A glutamate stands on one of the target's helices, with a valine, a tyrosine and basic side chains around it and a pair of strands nearby. This patch of a GST N-terminal domain-containing protein is the site for a nanobody binder.

The target's sequence: MFVKALRVGLGQLIIFIDFITRPRKQQRPVAAQTQVEQAAKGLTLYQFHACPFCVKTRRTLRRLNVPVALRDAKNNEQDRQTLLEQGGKIKVPCLRIEENGQTTWMYESKVIIEYLDKRFAAA

The starting nanobody: DVQLVESGGGVVQPGGSLRLSCVASGYTSSIILMGWYRQAPGKEREKVAHILSPRNTSYADSAKGRFTISRDESKNTVYLQMNSLRPEDTAAYYCRALGASPTGGYWGQGTLVTVSS

Backbone model:
């Protein structure tokens, strides 16, 4: 019980710190933001909520103001199975990119973050 | 349309080396990621390596330590240096480029690599 309470407390602390330190969203003209939101429909982030690398990736998405769908690969068995079977391994964060009938499963937070920056920072 | 042209495939003995090249042309937006995939007969296409920048590369476990991906952004060309080749590396190797456009990624026609004694 005490060990479980510590893990829950640390997880909640991480989430709380992330919330109060969250980056400001990038502002765009309405037309540009609409294009970003259309592009985001093809993007899905498989993640664990309290994973530090996933937190870093979600913070990047917030800063860039890109509303990417999130999937819970820790607690949702189907999302975890999809990540394993289609992505190839249960490792998070993983960005699924579905565009022009093609799907890319992009692992590693450093790769995902640079991809998002290059794609959306100037948008 | 974007076209990707691979070259450098061939037949090599185990332990040998090959260098693959892929040139991208016809793009209307920035190419963000370039990479290599491979498909052996009867198997699914799998990632070999990706590159976004000189300091941001990613390799499949099977390629780590033996393969090196590099990119010349001025020429929109990606290279795959393959060393210490093994028979299990035999496959069609495909170049991939992923751009800023929501219309997605592009694939090359492939170049065949055969590793046999």
């Amino acid at each position: 019980m005490f060990v479980k309470a510590l893990r829950v407390g640390l997880g909640q602390l991480i989430i709380f710190i992330d919330f109060i330190t969250r980056p400001r969203k990038q502002q765009r003209p309405v037309a540009a933001q609409t294009q970003v939101e259309q592009a985001a429909k093809g993007l899905t982030l498989y993640q664990f909520h309290a994973c530090p690398f996933c937190v870093k990736t979600r913070r990047t998405l917030r800063r860039l103001n890109v509303p990417v769908a999130l999937r819970d690969a820790k607690n949702n068995e189907q999302d975890r199975q999809t990540l394993l079977e289609q992505g190839g391994k249960i490792k998070v964060p993983c960005l699924r990119i579905e565009e022009n009938g093609q799907t890319t499963w992009m692992y590693e937070s450093k790769v995902i973050i640079e991809y998002l920056d290059k794609r959306f920072a100037a948008a | 349309d974007v076209q990707l042209v691979e070259s450098g495939g061939g037949v090599v003995q185990p332990g040998g080396s090959l260098r693959l090249s892929c040139v991208a042309s016809g793009y209307t937006s920035s190419i963000i990621l370039m990479g290599w995939y491979r498909q052996a007969p009867g198997k699914e296409r799998e990632k070999v390596a990706h590159i976004l920048s000189p300091r941001n590369t990613s390799y499949a476990d099977s390629a780590k330590g033996r393969f090196t991906i590099s990119r010349d952004e001025s020429k929109n060309t990606v290279y795959l240096q393959m060393n210490s080749l093994r028979p299990e590396d035999t496959a069609a190797y495909y170049c991939r480029a992923l751009g800023a456009s929501p219309t997605g990624g592009y694939w090359g026609q492939g170049t065949l690599v055969t590793v046999s004694s």

Every structure here is computed, and every change in binding is a prediction rather than a measurement. Residues are numbered sequentially along each chain, not by an antibody scheme. Each step makes one substitution in the running best, which at first is the starting nanobody.

## Step 1: T103->G

In the binder's CDR3, the backbone of T103 hydrogen-bonds to the target's N100. What happens with T103->G?

The design is predicted to bind more tightly and becomes the running best. G103 only brushes the target's E99 and R119, so contacts do not explain the gain. Removing a branched side chain may let the loop settle more comfortably.

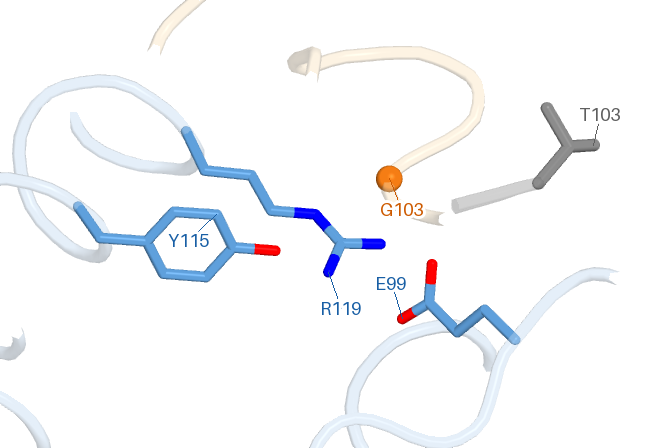
T103->G near the target's E99, Y115 and R119, with the old binder laid onto the new pose, the old side chain gray, the new residue orange and the target blue. Each close-up shows one of several predicted models, with close polar atoms joined by dashes; only those that persist from model to model count as bonds in the text.

## Step 2: Y106->Q

Y106, also in the binder's CDR3, has no lasting contact with the target. Does Y106->Q matter?

The substitution is expected to hurt and is dropped. Q106 makes no lasting contact either, although the binder's G104 gains a backbone hydrogen bond to the target's N100. The interface offers no explanation; perhaps the tyrosine supports its own loop.

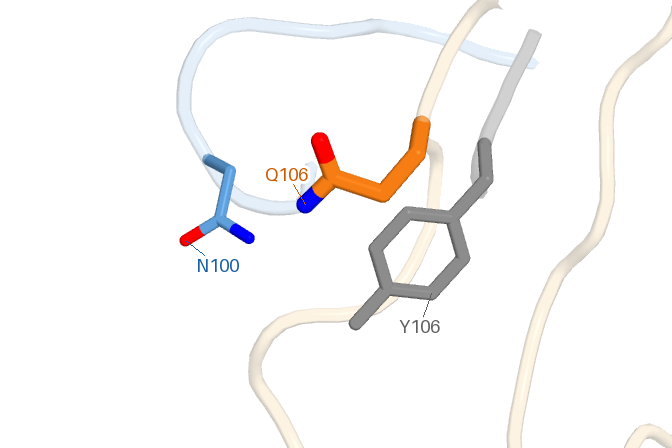
Y106->Q, with the target's N100.

## Step 3: N56->Y

The binder's N56, in CDR2, lies against the target's K110, V111 and E114, hydrogen-bonding to E114 and the K110 backbone. How does an aromatic ring fare, in N56->Y?

The variant is predicted to bind worse, so N56 stays. Tyrosine touches the same residues without the hydrogen bonds. CDR3 picks up contacts with the target's A39, N100 and R119, but these apparently cannot make up for the lost polar fit.

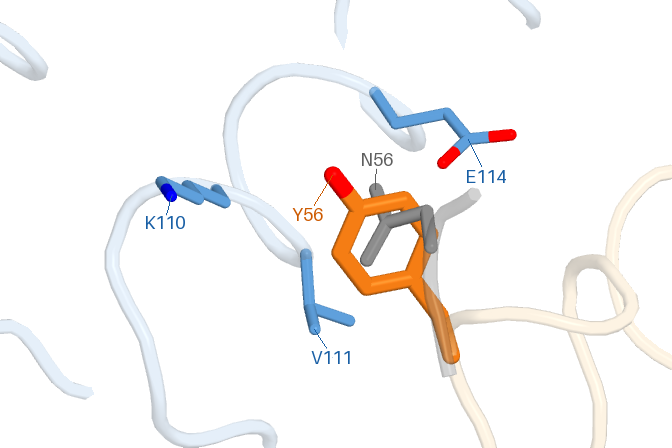
N56->Y beside the target's K110, V111 and E114.

## Step 4: N56->Q

What if the binder keeps the amide that bonds to the target's K110 and E114, but lengthens it with N56->Q?

Binding is predicted to be far weaker, and the change is discarded. No reliable pose emerges, so any reason is tentative: the extra carbon may carry the amide past its partners.

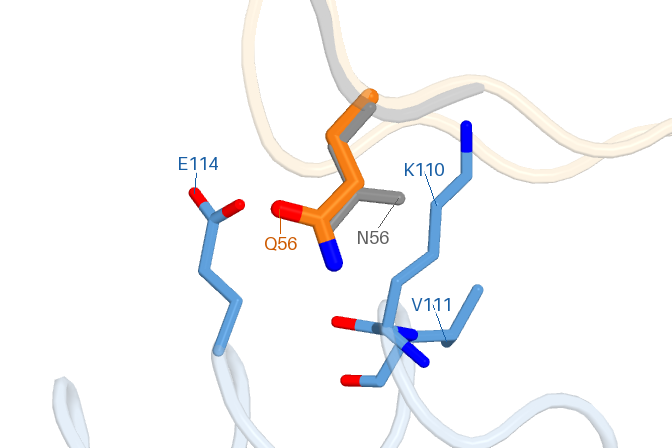
N56->Q laid onto the earlier pose, with the target's K110, V111 and E114.

## Step 5: N56->D

Aspartate has nearly the shape of the binder's N56. Can N56->D take its place against the target's K110, V111 and E114?

This variant is predicted to bind much worse and is set aside, again without a trustworthy pose. Aspartate cannot donate hydrogen bonds as the amide does, and it would probably bring a negative charge up to the target's E114.

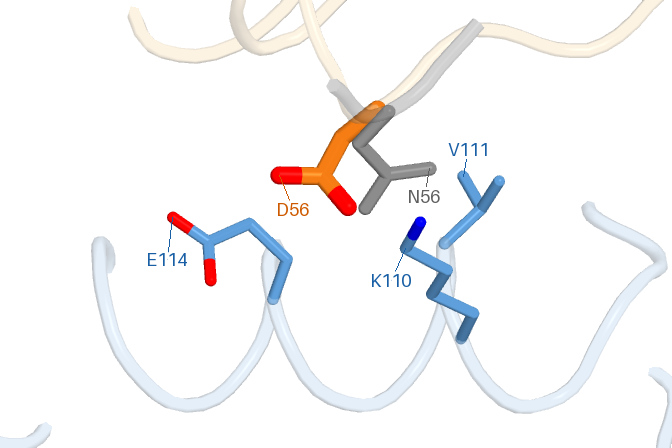
N56->D with the target's K110, V111 and E114.

## Step 6: S58->E

The binder's S58, in CDR2, hydrogen-bonds to the target's E108. What does S58->E do beside that acid?

It is expected to help, and it enters the running best. E58 rests against the target's Y107 and E108 and hydrogen-bonds to the Y107 backbone. Its length probably lets the carboxylate find a partner other than the neighboring acid.

Elsewhere, the binder's K47 and N56 bond to the backbones of the target's W105 and V111 respectively, and its D61 forms a salt bridge with the target's K89. The binder's L52 loses a backbone bond to the target's K118.

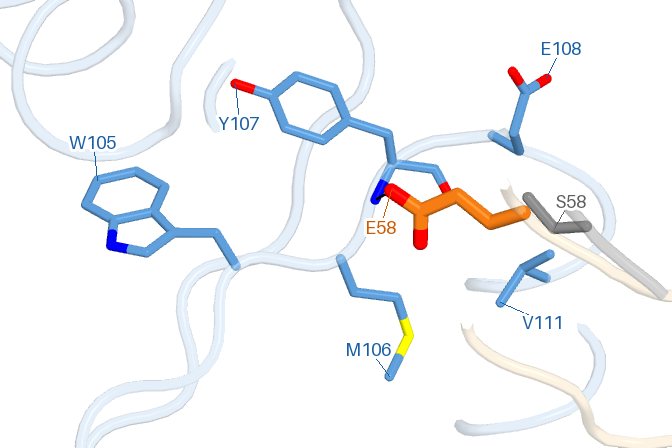
S58->E with the target's W105, M106, Y107, E108 and V111.

## Step 7: L52->F

In CDR2, the binder's L52 nestles against the target's V111, E114 and Y115. How does the larger ring of L52->F do here?

The design is predicted to bind far more weakly, and leucine is retained. F52 meets the target's M106 instead of the helix. The binder's I32, K47 and S53 lose contacts with the target's R119, W105 and E114 respectively, suggesting that the ring is too bulky and disturbs the surrounding fit.

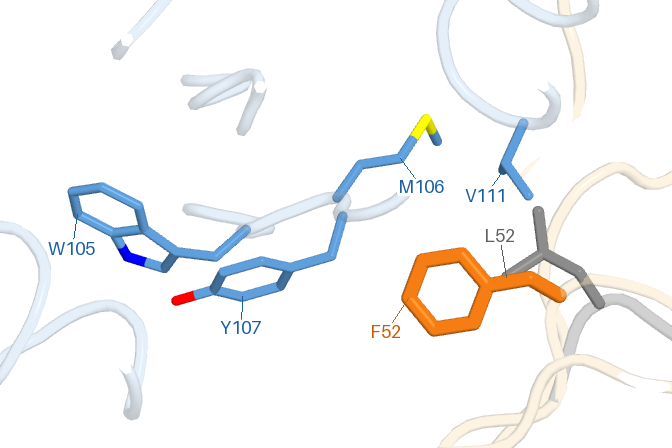
L52->F with the target's W105, M106, Y107 and V111, the old binder laid onto the new pose.

## Step 8: S53->L

Next along CDR2, the binder's S53 hydrogen-bonds to the target's E114. What comes of making it hydrophobic with S53->L?

The substitution is expected to hurt badly and is not kept. The pose is too uncertain to read, but leucine has no hydroxyl and would plausibly crowd a carboxylate that needs polar company.

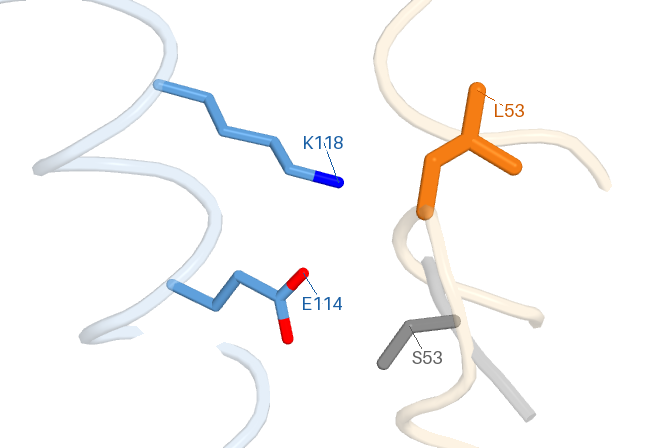
S53->L laid onto the earlier pose, with the target's E114 and K118.

## Step 9: I32->G

From CDR1, the binder's I32 leans on the target's Y115, K118 and R119. What follows when I32->G removes that side chain?

Predicted binding is much weaker, so I32 remains. Glycine scarcely reaches the target's Y115 and K118, and the nanobody shifts. The binder's L33 now meets the target's Y115, and its E73 pairs with the target's K118, though its R71 also comes near that positive charge. Contacts with the target's W105 and K110 disappear. Isoleucine probably seats the binder by covering the ring and the greasy stems of the basic residues.

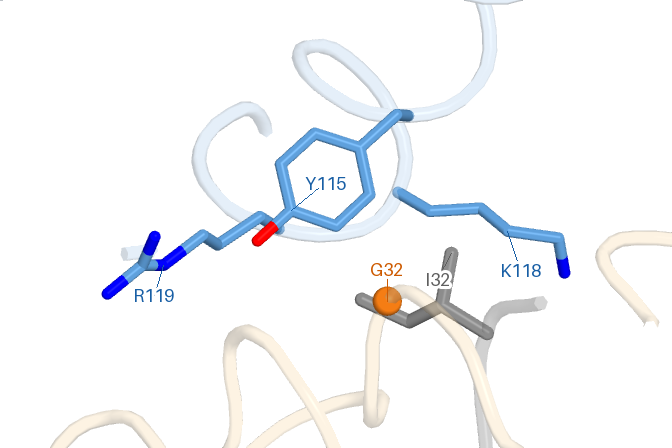
I32->G with the target's Y115, K118 and R119.

## Step 10: N56->S

The binder's N56 now touches the target's K110, V111 and E114, bonding to E114 and to the backbones of the others. How does the shorter N56->S compare?

It is predicted to bind better and is carried forward. S56 gives up the backbone bonds but still touches the target's V111 and bonds to E114. The binder's E58 gains contact with the target's M106, and its Y59 backbone bonds to the target's K89. A small, neutral donor may satisfy the glutamate while letting neighboring residues sit closer.

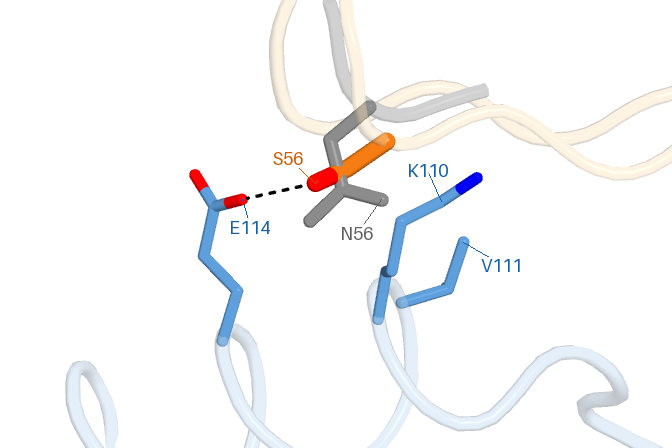
N56->S with the target's K110, V111 and E114.

## Step 11: P102->E

The binder's P102, in CDR3, rests on the target's E99. What is the effect of P102->E?

The variant is predicted to bind more weakly and is left behind. E102 bonds through its backbone to the target's N100, and the binder's L52 regains its bond to the target's K118. However, CDR2 loses contacts with the target's V111, M106 and K89. Proline's stiffness may matter, and an acid may be unwelcome near the target's E99.

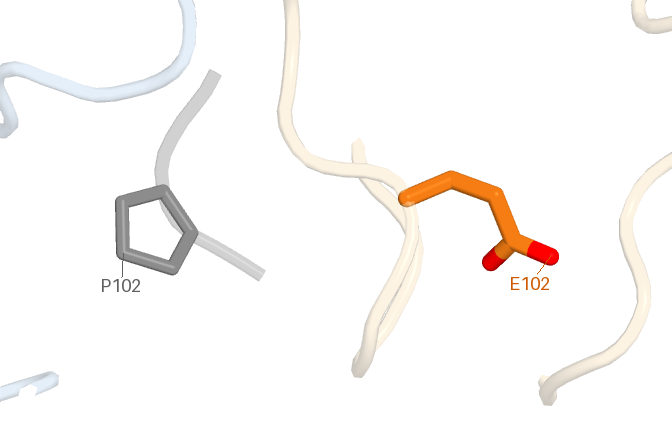
P102->E, with the old binder laid onto the new pose and no target residue close enough to draw.

## Step 12: A100->R

The backbone of the binder's A100, in CDR3, hydrogen-bonds to the target's R119. Does the long, basic side chain of A100->R make a difference?

Predicted binding is about the same, and alanine stays. R100 keeps that bond and reaches the backbone of the target's K118, while the binder's G103 loses a bond to the target's N100. The gain and loss may simply cancel.

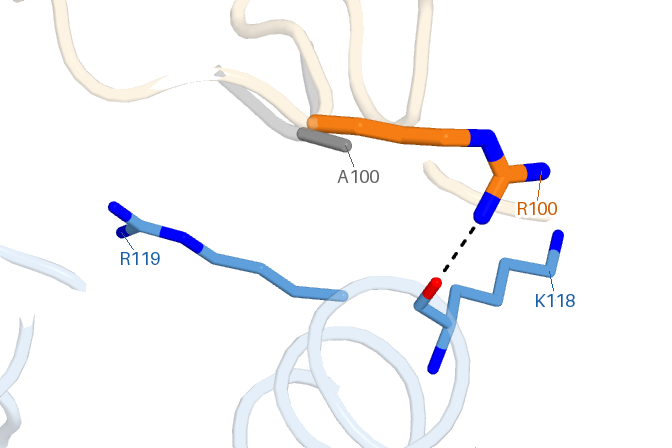
A100->R with the target's K118 and R119.

## Step 13: S56->D

The binder's S56 touches the target's V111 and bonds to E114. How does S56->D behave in this setting?

The design is predicted to bind far worse, so serine is kept. D56 presses against the target's E114, like charge beside like. The binder's S53 loses its own bond to that glutamate, and bonds to the target's K89 and N100 go too. Repulsion is the likely cause, consistent with step 5.

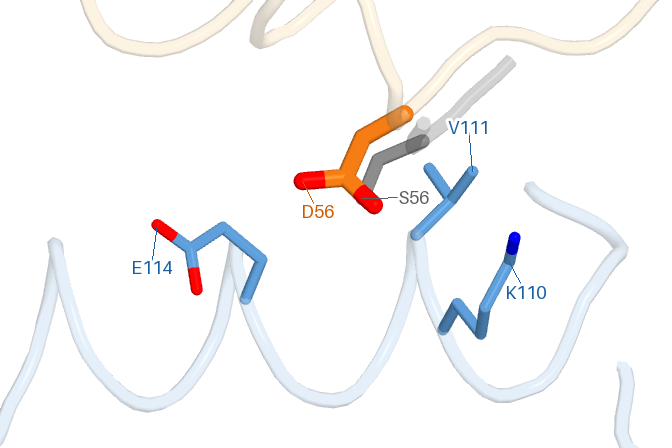
S56->D with the target's K110, V111 and E114.

## Step 14: S53->I

Can isoleucine, in S53->I, stand in for the binder's serine that bonds to the target's E114?

A large loss of binding is predicted, and the variant is dropped. As with leucine, no dependable pose appears. These results suggest a need for the hydroxyl, the small size or both.

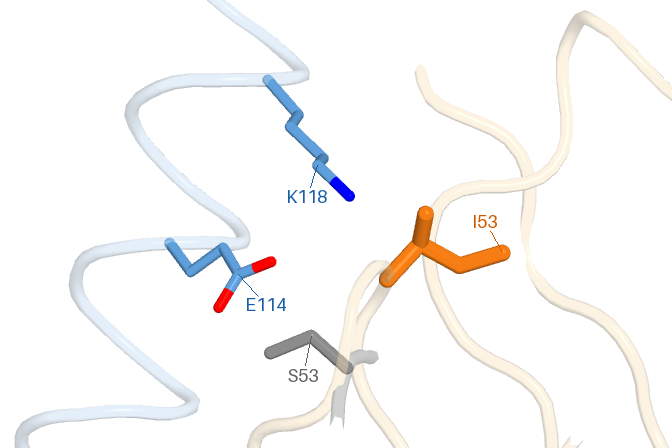
S53->I laid onto the earlier pose, with the target's E114 and K118.

## Step 15: R96->Q

At the base of CDR3, the binder's R96 hydrogen-bonds to the target's Q102 and T104 on a strand. What does R96->Q change?

It is expected to hurt, and arginine holds its place. Q96 bonds only to the target's T104, and the binder's E58 and Y59 lose hold of the target's M106 and K89. Arginine's reach and many donor groups probably span the strand better.

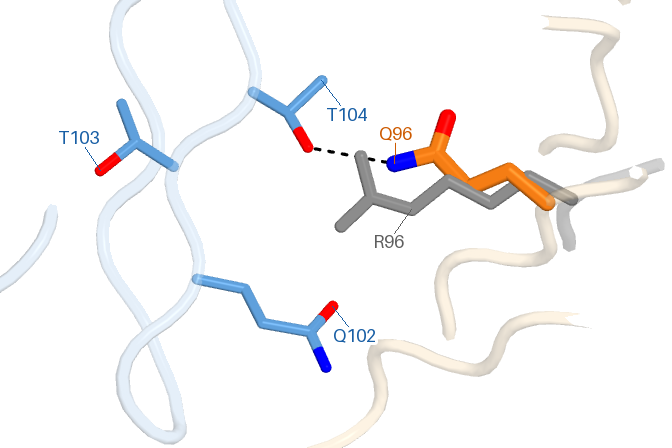
R96->Q with the target's Q102, T103 and T104.

## Step 16: G103->Q

In the running best, the backbone of the binder's G103 bonds to the target's N100. What does restoring a side chain with G103->Q do?

The prediction hardly moves, and glycine remains. Q103 makes the same backbone bond. Since glutamine is tolerated, the gain in step 1 may owe more to removing threonine's branch than to glycine itself.

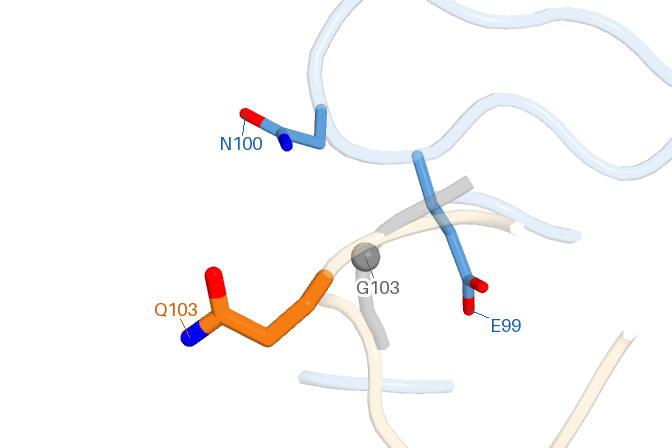
G103->Q with the target's E99 and N100.

## Step 17: E58->S

The binder's E58 lies along the target's M106, Y107 and E108 and bonds to the Y107 backbone. With serine now at binder position 56, what does the reversal E58->S bring?

The variant is predicted to bind much more weakly, so E58 stays. Serine only grazes the target's E108 and V111. The binder's L52 recovers its bond to the target's K118, but its L33, K47 and Y59 lose the target's M106, W105 and K89 respectively. Glutamate appears to anchor this whole flank.

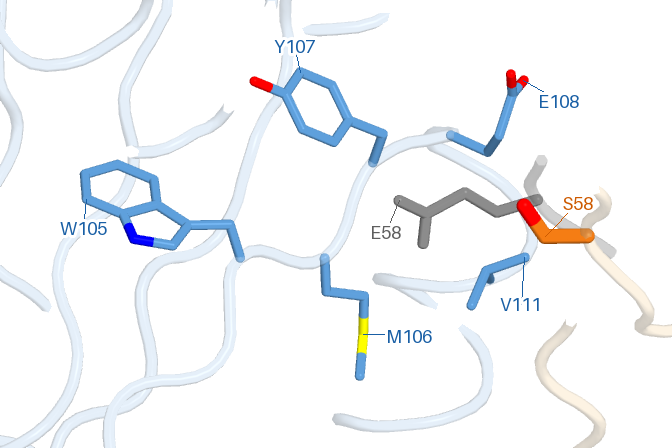
E58->S with the target's W105, M106, Y107, E108 and V111.

## Step 18: L52->I

The binder's L52 still sits against the target's V111, E114 and Y115. Does moving its branch with L52->I matter?

The design is predicted to bind more tightly and takes over as the running best. I52 keeps those contacts and adds the target's K118. Unlike phenylalanine, it changes shape without adding bulk, which probably suits the helix surface.

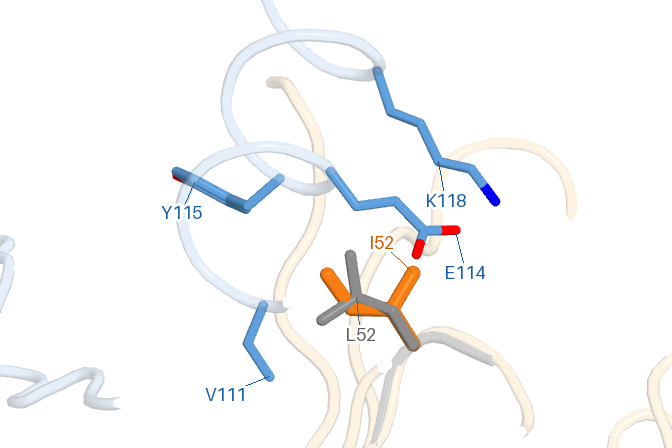
L52->I with the target's V111, E114, Y115 and K118.

## Step 19: R55->K

The binder's R55, in CDR2, just skims the target's K110 and E114. What about the other basic residue, in R55->K?

The variant is predicted to bind about as well, and arginine is retained. K55 merely grazes the target's K110. Neither side chain engages closely, which likely explains the indifference.

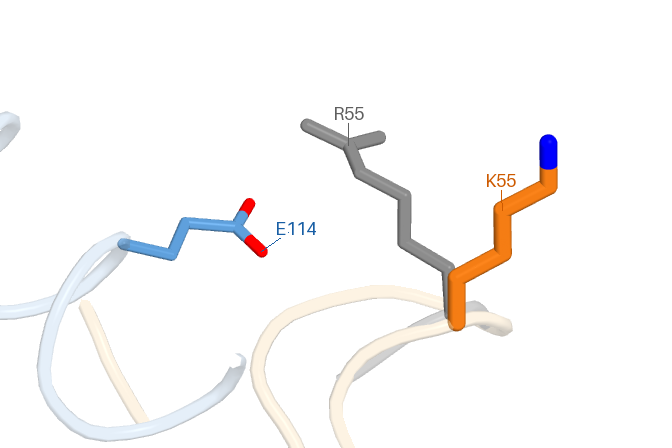
R55->K with the target's E114.

## What the target asks of a binder

The best design overall comes from step 18 and carries L52->I, N56->S, S58->E and T103->G. It is predicted to bind far more tightly than the starting nanobody, with a confidently modelled interface.

Its sequence: DVQLVESGGGVVQPGGSLRLSCVASGYTSSIILMGWYRQAPGKEREKVAHIISPRSTEYADSAKGRFTISRDESKNTVYLQMNSLRPEDTAAYYCRALGASPGGGYWGQGTLVTVSS

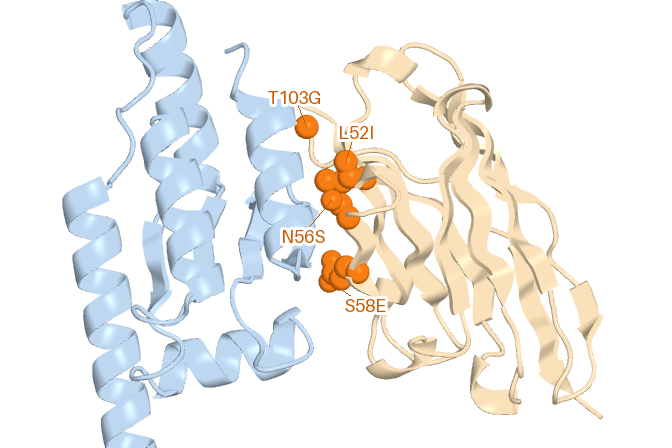
The final complex, with the target pale blue, the binder pale orange and the side chains that differ from the start as orange spheres.

On the target's helix, the predictions favor medium-sized aliphatic side chains. The binder's I32 covers the target's Y115, K118 and R119, and its I52 covers the surface from the target's V111 to K118. Around the target's E114, they favor small, neutral hydrogen-bond donors, with serine at binder positions 53 and 56.

Toward the strand, they favor long polar side chains: the binder's E58 reaching the backbone of the target's Y107, and its R96 reaching the target's T104. Binder positions 55, 100 and 103 allow some latitude, while the binder's P102 and Y106 are favored over the replacements tried.

The predictions argue against removing the side chain at binder position 32, placing a ring at 52 or shortening 58. They also disfavor crowding the target's E114 with longer or hydrophobic side chains from binder positions 53 and 56, or facing it with an acid at 56.